Student: The target is a putative bacterial endonuclease: MYYIYILRCQDNSLYIGITTDIKRRFHEHISKANKGAKYTKAHAVESIEFCMVCQNRSIASKMEYRLKTLSKKQKENLIQNHDNLKIYFQDQLDLSLYEIIQVNIE

The starting binder is this nanobody, numbered sequentially along its chain: EVQLVESGGGVVQPGGSLRLSCAASGFTDEIVGMYWYRQAAGIERELIASILRNGVIYYVDSVKGRFTISRDNSENTMYLQMNSLRAEDTGLYYCTAVTSIITEPLGPNGAYWGQGTLVTVSS

Modelled complex:
């Protein structure tokens, strides 16, 4: 399985990524180790604000790309109301390939 | 406690069939996806088939047309019907599940995992 996620940083910025292991990847971002992204090394990560699961990397990468095209305001709207996923992407993506999940890990 | 229990593994000849089962119990949150992984000796686990709660199914190319995944939501049981088995299908088969809410403690990949069931295809 693949996870698609949006992180909130301490400066209120948002970071988008994909992974096969959401627990390990979140800890890599928090630790700011060499395995974290350049962005999250410079911006302390606070939380996972949005997460989806899907079945393979190709499907995950398509969603990651589309999420990265959103403005900051559109990303905030998506976090606040998941129905915005359909509004933004129902014509570009087969949304039945994705499941929205809540992740409560530290 | 959350459990996933695989069963139905065994020794079969090439061209034979097996039906694997994965029984899920103790889950308090809805299971949104269930997955079959295979691990051959000296290789990392690889996804081979999956089914989402909405019925969307995925197979890797090496098993398409030979394997069939299904899920009985009333019993929280997933099945893998394996036909036309080959020597390269030999390995330890794991099931895993992802829930609508992920909380600690978790196994690898932020998911719940079974102990595995062994499939041996030998002439």
């Amino acid at each position: 399985m693949y996870y698609i996620y949006i992180l909130r940083c301490q400066d209120n910025s948002l970071y988008i990524g994909i992974t096969t292991d959401i627990k390990r990847r979140f800890h890599e971002h928090i630790s700011k180790a060499n395995k974290g992204a350049k962005y999250t090394k410079a911006h302390a990560v606070e939380s996972i604000e949005f997460c989806m699961v899907c079945q393979n990397r190709s499907i995950a990468s398509k969603m990651e790309y589309r999420l990265k095209t959103l403005s900051k305001k559109q990303k905030e709207n998506l976090i606040q109301n998941h129905d915005n996923l359909k509004i933004y992407f129902q014509d570009q993506l087969d949304l039945s390939l994705y499941e929205i999940i809540q992740v409560n890990i530290e | 406690e959350v459990q996933l229990v695989e069963s139905g593994g065994g020794v079969v000849q090439p061209g034979g069939s097996l039906r694997l089962s994965c029984a899920a119990s103790g889950f308090t949150d809805e299971i949104v996806g269930m997955y079959w992984y295979r691990q051959a000796a000296g290789i990392e686990r690889e996804l081979i088939a999956s089914i989402l709660r909405n019925g969307v199914i995925y197979y890797v190319d090496s098993v398409k047309g030979r394997f069939t995944i299904s899920r009985d939501n009333s019993e929280n049981t997933m099945y893998l019907q394996m036909n036309s088995l080959r020597a390269e299908d030999t390995g330890l088969y794991y099931c895993t599940a992802v829930t609508s809410i992920i909380t600690e403690p978790l196994g690898p990949n932020g998911a719940y995992w079974g102990q595995g069931t062994l499939v041996t295809v030998s002439s």

All structures and binding effects here are computer predictions, not measurements.

How does a variant with the binder swaps E104W and N109I fare?

Tutor: In CDR3, E104 rests against the target's I105, while N109 contacts target T20 and D21 and makes backbone hydrogen bonds to Y3 and D21. The variant scores far below the start, which remains our template. It cannot be placed reliably on the target, so contacts cannot tell us which swap is responsible.

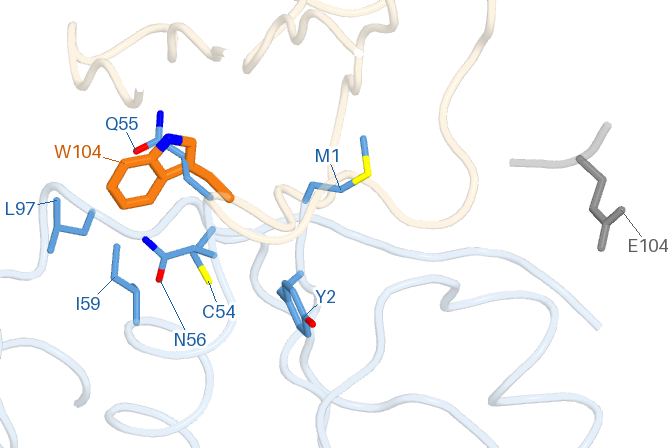
E104W is overlaid on the template's pose with target residues including M1, C54 and Q55 (old side chain gray, new orange, target blue). Here and below, any dashes link polar atoms that lie close in one sampled model; some don't hold up in repeat predictions, and the text doesn't count them.

Student: What about L52W with I57T?

Tutor: In CDR2, L52 lies against target Q55 and E99, and I57 grazes Q55. Predicted affinity decreases. W52 adds target V53 and C54, but binder R53 stops packing against E99. The large ring may disturb its neighbor.

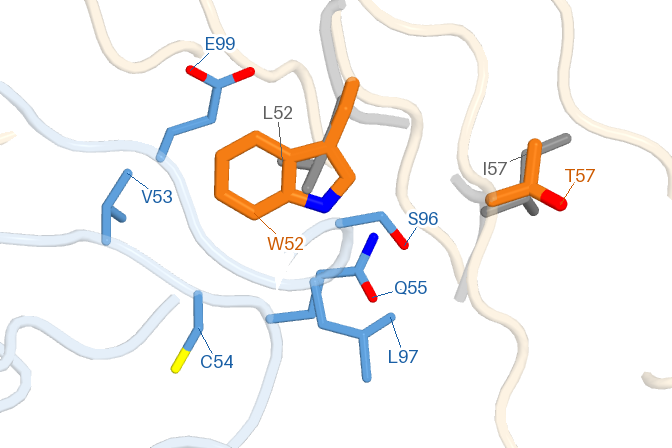
L52W and I57T are shown with target V53, C54, Q55 and E99.

Student: And R53E with Y58A?

Tutor: Binder R53 forms a salt bridge with target E99, and Y58 leans on target Q55 and N56. The pair is predicted to be very harmful, and no reliable pose emerges. Placing like charges together and removing an aromatic surface could both contribute.

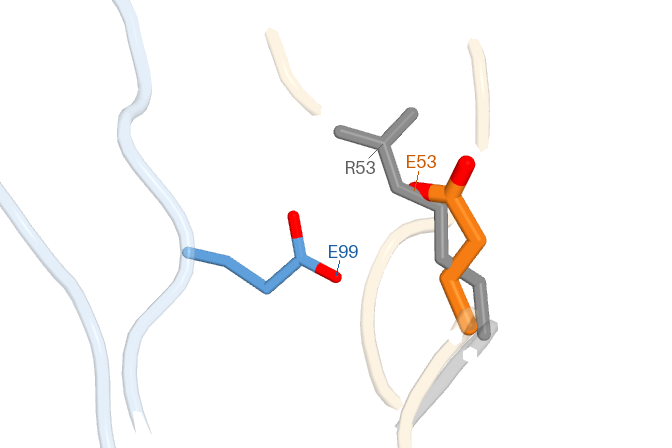
R53E is overlaid on the template's pose beside target E99.

Student: What do S100T and L106T do?

Tutor: In CDR3, S100 pairs backbone to backbone with target Q102, while L106 only brushes target K23. This variant scores above the template and replaces it. T100 keeps the pairing, and T106 hydrogen-bonds to K23 through both backbone and side chain. A small polar residue plausibly suits that lysine, though neither swap is tested alone.

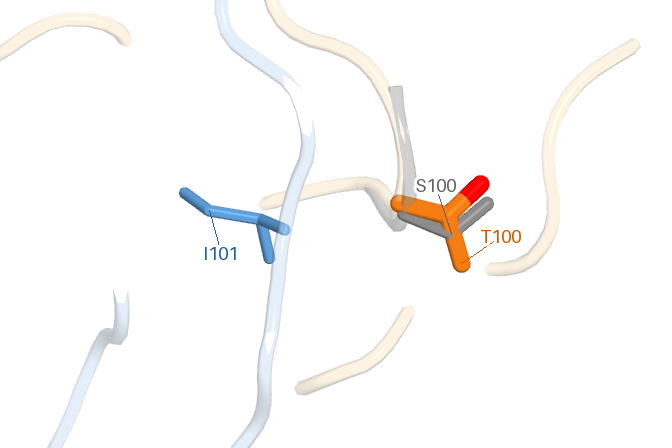
S100T is shown beside target I101.

Student: How about Y58S and T99W?

Tutor: Binder Y58 covers target Q55 and N56, and T99 just reaches target I101. Predicted affinity decreases sharply. S58 hardly meets Q55, W99 gains nothing, and binder L52 and V56 lose interactions with Q55. The tyrosine may support this whole patch.

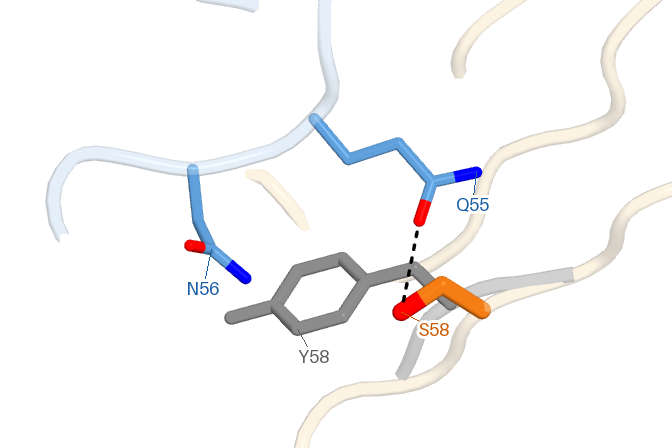
Y58S is shown with target Q55 and N56.

Student: What happens with S50G and L52F?

Tutor: S50 hydrogen-bonds to target Q55, which L52 also touches. Together the swaps are predicted to be harmless, with no gain, so the template stays. F52 spreads over target V53, C54, Q55, Y98 and E99, but binder positions 50 and 56 lose their hydrogen bonds to Q55. Extra packing may offset the lost bonds.

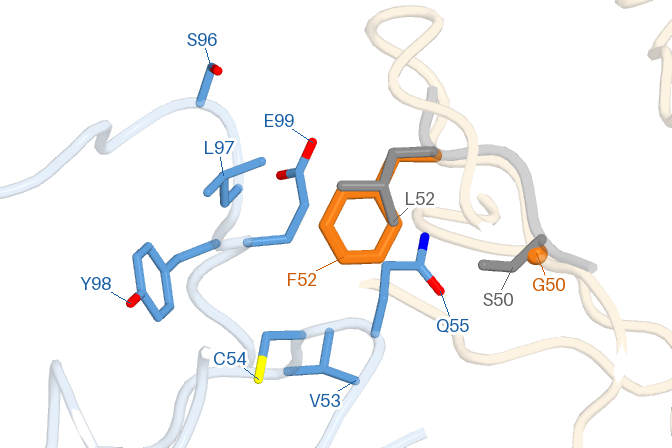
S50G and L52F appear with target V53, C54, Q55, Y98 and E99.

Student: And V98I with I102W?

Tutor: V98 touches target M1. Binder I102 nestles against target Y3, I101 and V103, pairing its backbone with Q102 and N104. The variant is far inferior by the score. Yet I98 reaches more of the target, and W102 keeps the pairing while shifting toward target I22, K23 and I105. The contacts do not readily explain the drop, though crowding is possible.

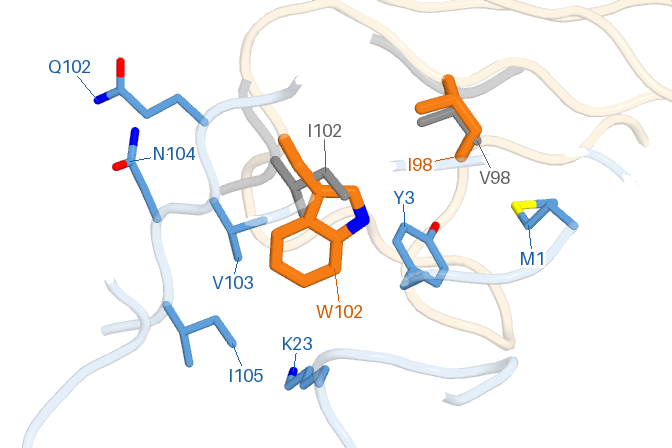
V98I and I102W appear with target M1, Y3, K23, V103 and I105.

Student: What about I101S and I102Y?

Tutor: The binder's I101 skims target Q102 and N104, and I102 sits as just described. These swaps are predicted to impair binding. S101 only skims Q102, while Y102 touches target I22 and V103 but loses the backbone pairing. Both aromatic replacements suggest that isoleucine fits better here, although each comes with another swap.

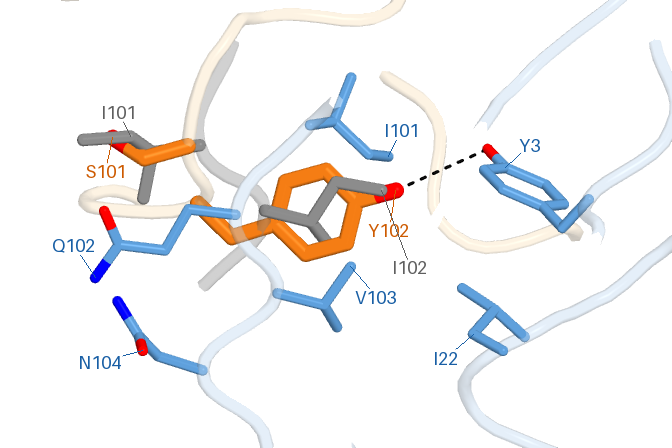
I101S and I102Y appear with target Y3, I22 and I101 through N104.

Student: What does D29Y do alone?

Tutor: D29, in CDR1, has no stable contact with the target. Predicted affinity increases, and this becomes the template. Y29 makes no lasting contact either. Binder L52 gains packing on target E99 while E104 loses it on target I105, so the effect may be indirect, but the contacts leave it unexplained.

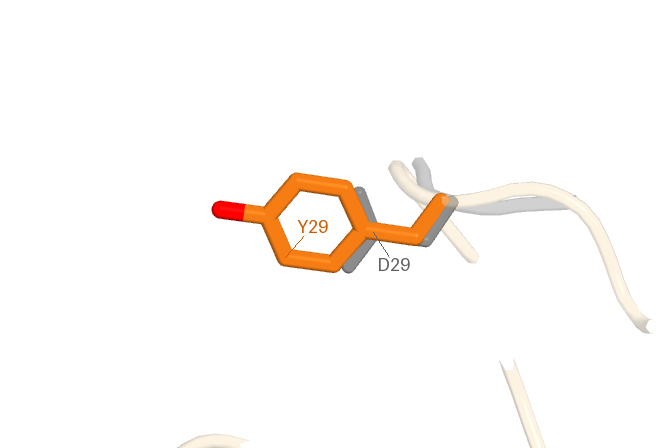
D29Y is shown with no target residue near enough to draw.

Student: How do V98M and G107Q fare?

Tutor: V98 sits against target M1, and G107 grazes target K23. The variant scores far below the template. M98 trades M1 for target Y3 and V53, Q107 finds no steady partner, and binder T106 loses a hydrogen bond to K23. Either a longer side chain at 98 or the loss of glycine's flexibility might distort CDR3.

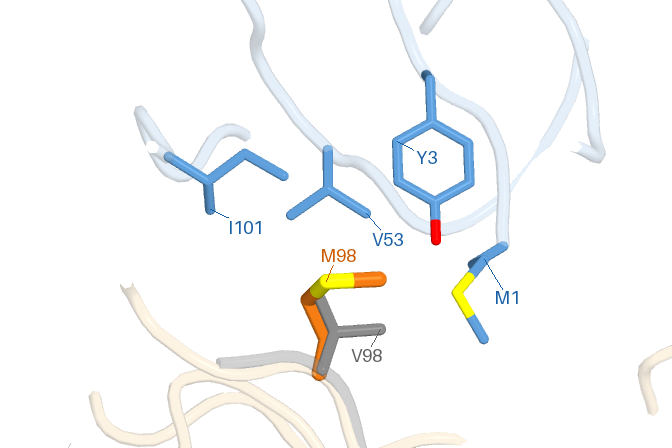
V98M is shown with target M1, Y3, V53 and I101.

Student: And T99F with T103L?

Tutor: These threonines lightly touch target I101 and N104, respectively. The pair is predicted to be harmful. L103 now packs against N104, but F99 remains marginal, and binder L52 loses target E99. As with tryptophan, a ring at 99 seems to add bulk without finding a partner.

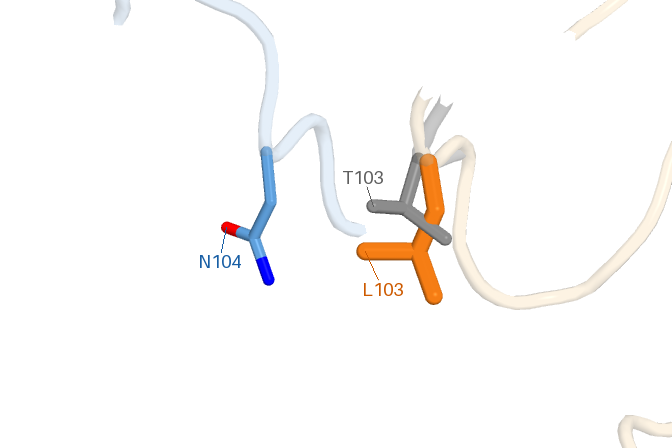
T103L is shown beside target N104.

Student: What about R53N alone?

Tutor: R53 lies along target E99 and forms the salt bridge. Predicted affinity decreases. N53 has no persistent target contact, and binder L52 also loses E99. This isolated swap suggests that arginine's reach and positive charge matter.

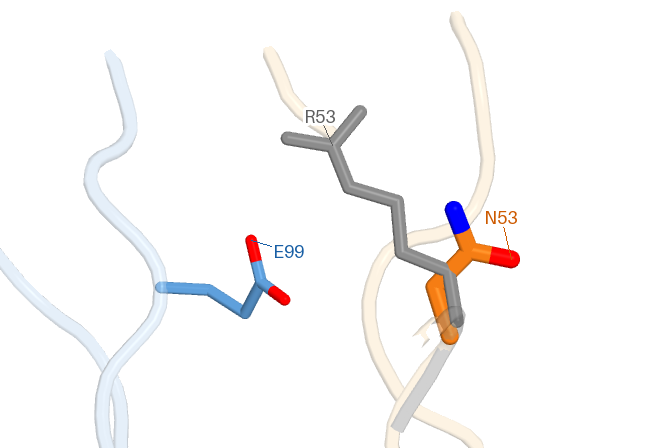
R53N is shown beside target E99.

Student: What comes of L52N and P105S?

Tutor: L52 contacts target Q55, L97 and E99, while P105 has no regular partner. The pair is predicted to improve binding and joins the template. N52 hydrogen-bonds to the backbone of target S96. Nearby, binder N54 gains contacts with S96 and E99, and V56 with L97, although CDR3 loses a salt bridge and a hydrogen bond to target K23. Asparagine may organize a polar network, but S105, still without a partner, could help indirectly.

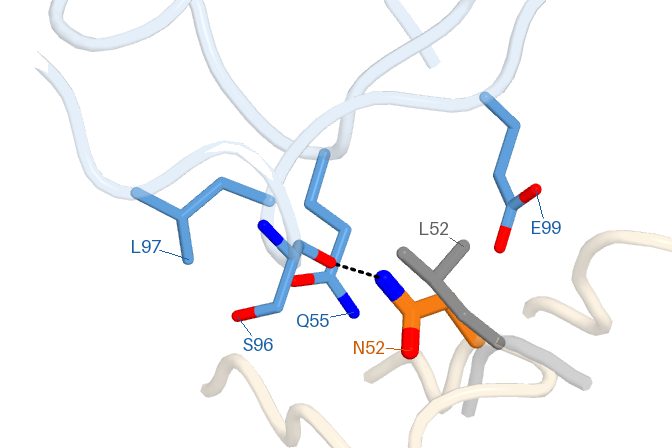
L52N is shown with target Q55, S96, L97 and E99.

Student: And N52V with G107Y?

Tutor: N52 holds that bond to target S96, and G107 brushes target K23. Predicted affinity decreases steeply. V52 and Y107 make only glancing contacts, and the recent gains at binder N54 and V56 vanish. Valine's side chain cannot hydrogen-bond, which fits the network idea, but replacing the glycine may also be costly.

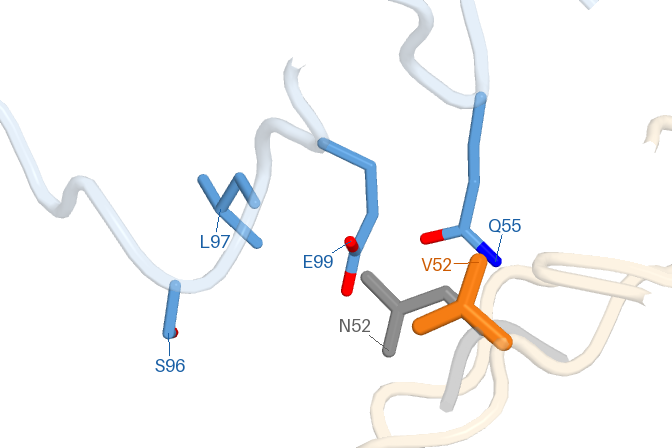
N52V is shown with target Q55, S96, L97 and E99.

Student: How about I57T and E104S?

Tutor: I57 grazes target Q55. E104 now hydrogen-bonds to target K23, H27 and E106 and touches I105. The variant scores about level with the template, which stays. T57 still grazes Q55, and S104 keeps only the backbone bond to K23. The glutamate's other contacts may be worth little, perhaps because water competes for them.

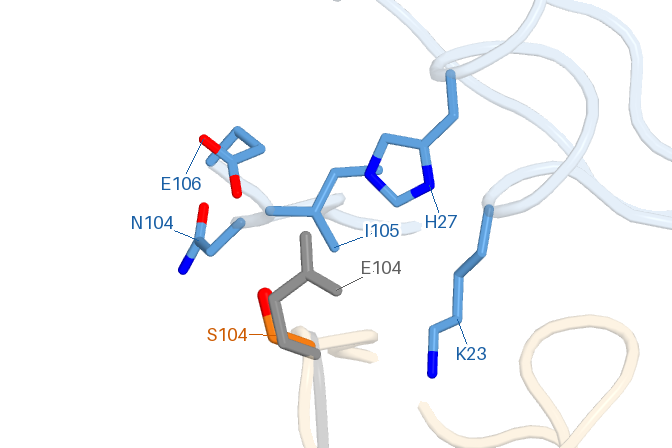
E104S is shown with target K23, H27, I105 and E106.

Student: What does N109L do?

Tutor: N109 touches target D21 and makes backbone bonds to it and to Y3. The swap is predicted to be harmless but no better, so it is not kept. L109 retains the Y3 bond and lies against target M1 and D21. New hydrophobic contact may balance the lost D21 bond.

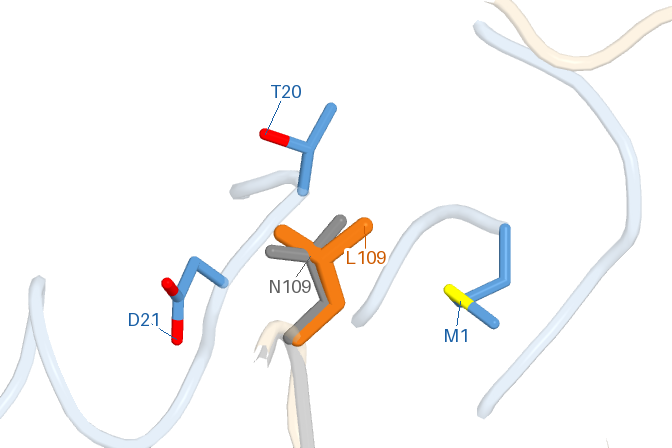
N109L is shown with target M1, T20 and D21.

Student: And I101F with T106D?

Tutor: Binder I101 skims target Q102 and N104, and T106 bonds through its backbone to target K23. The variant is inferior by the score. F101 packs more fully on both residues and D106 keeps its bond, but forms no salt bridge. Binder I102 loses contact with K23, and N109 its bond to target D21, so the loop may sit less well.

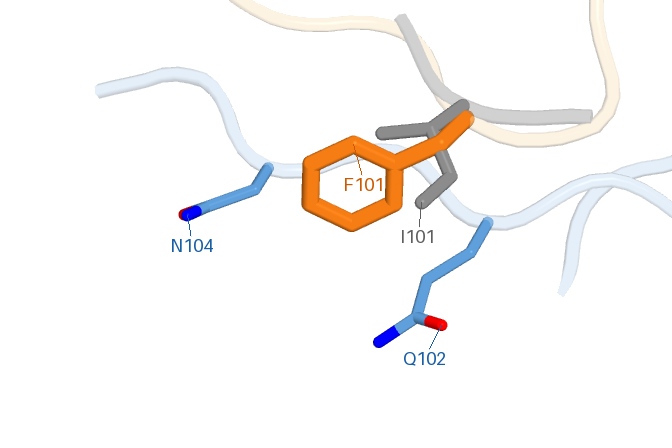
I101F is shown with target Q102 and N104.

Student: Which design ranks highest overall?

Tutor: The template carrying D29Y, L52N, S100T, P105S and L106T. It scores far above the start, and its interface is confidently predicted: EVQLVESGGGVVQPGGSLRLSCAASGFTYEIVGMYWYRQAAGIERELIASINRNGVIYYVDSVKGRFTISRDNSENTMYLQMNSLRAEDTGLYYCTAVTTIITESTGPNGAYWGQGTLVTVSS

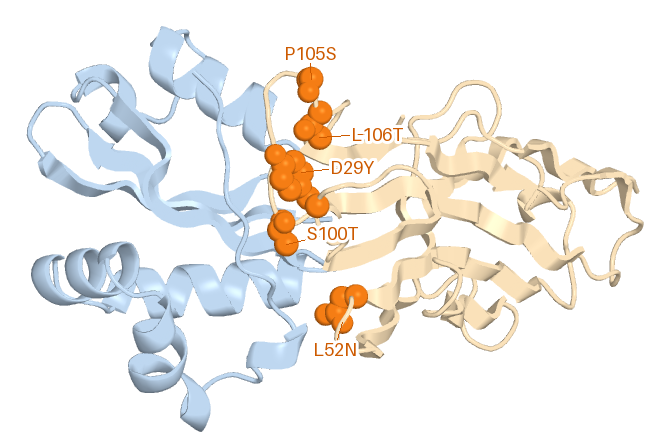
The whole complex shows the target in pale blue, the binder in pale orange and the changed side chains as orange spheres.

Student: What does this target want from a binder?

Tutor: In CDR2, the predictions favor arginine at 53 for target E99, asparagine at 52 for the backbone of target S96, and tyrosine at 58 over target Q55 and N56. In CDR3, they favor backbone pairing from 100 and 102 to target Q102 and N104, valine at 98 against target M1, isoleucine at 102 against target Y3, I101 and V103, and threonine at 106 beside target K23. Tyrosine at 29 is favored for unclear reasons, while 104 and 109 appear more tolerant.

The predictions argue against removing the charge at 53 or the ring at 58, and against enlarging 98, 99, 102 or 107, even when that adds contacts. Most of these preferences come from paired swaps, so they are less certain than those at 29 and 53.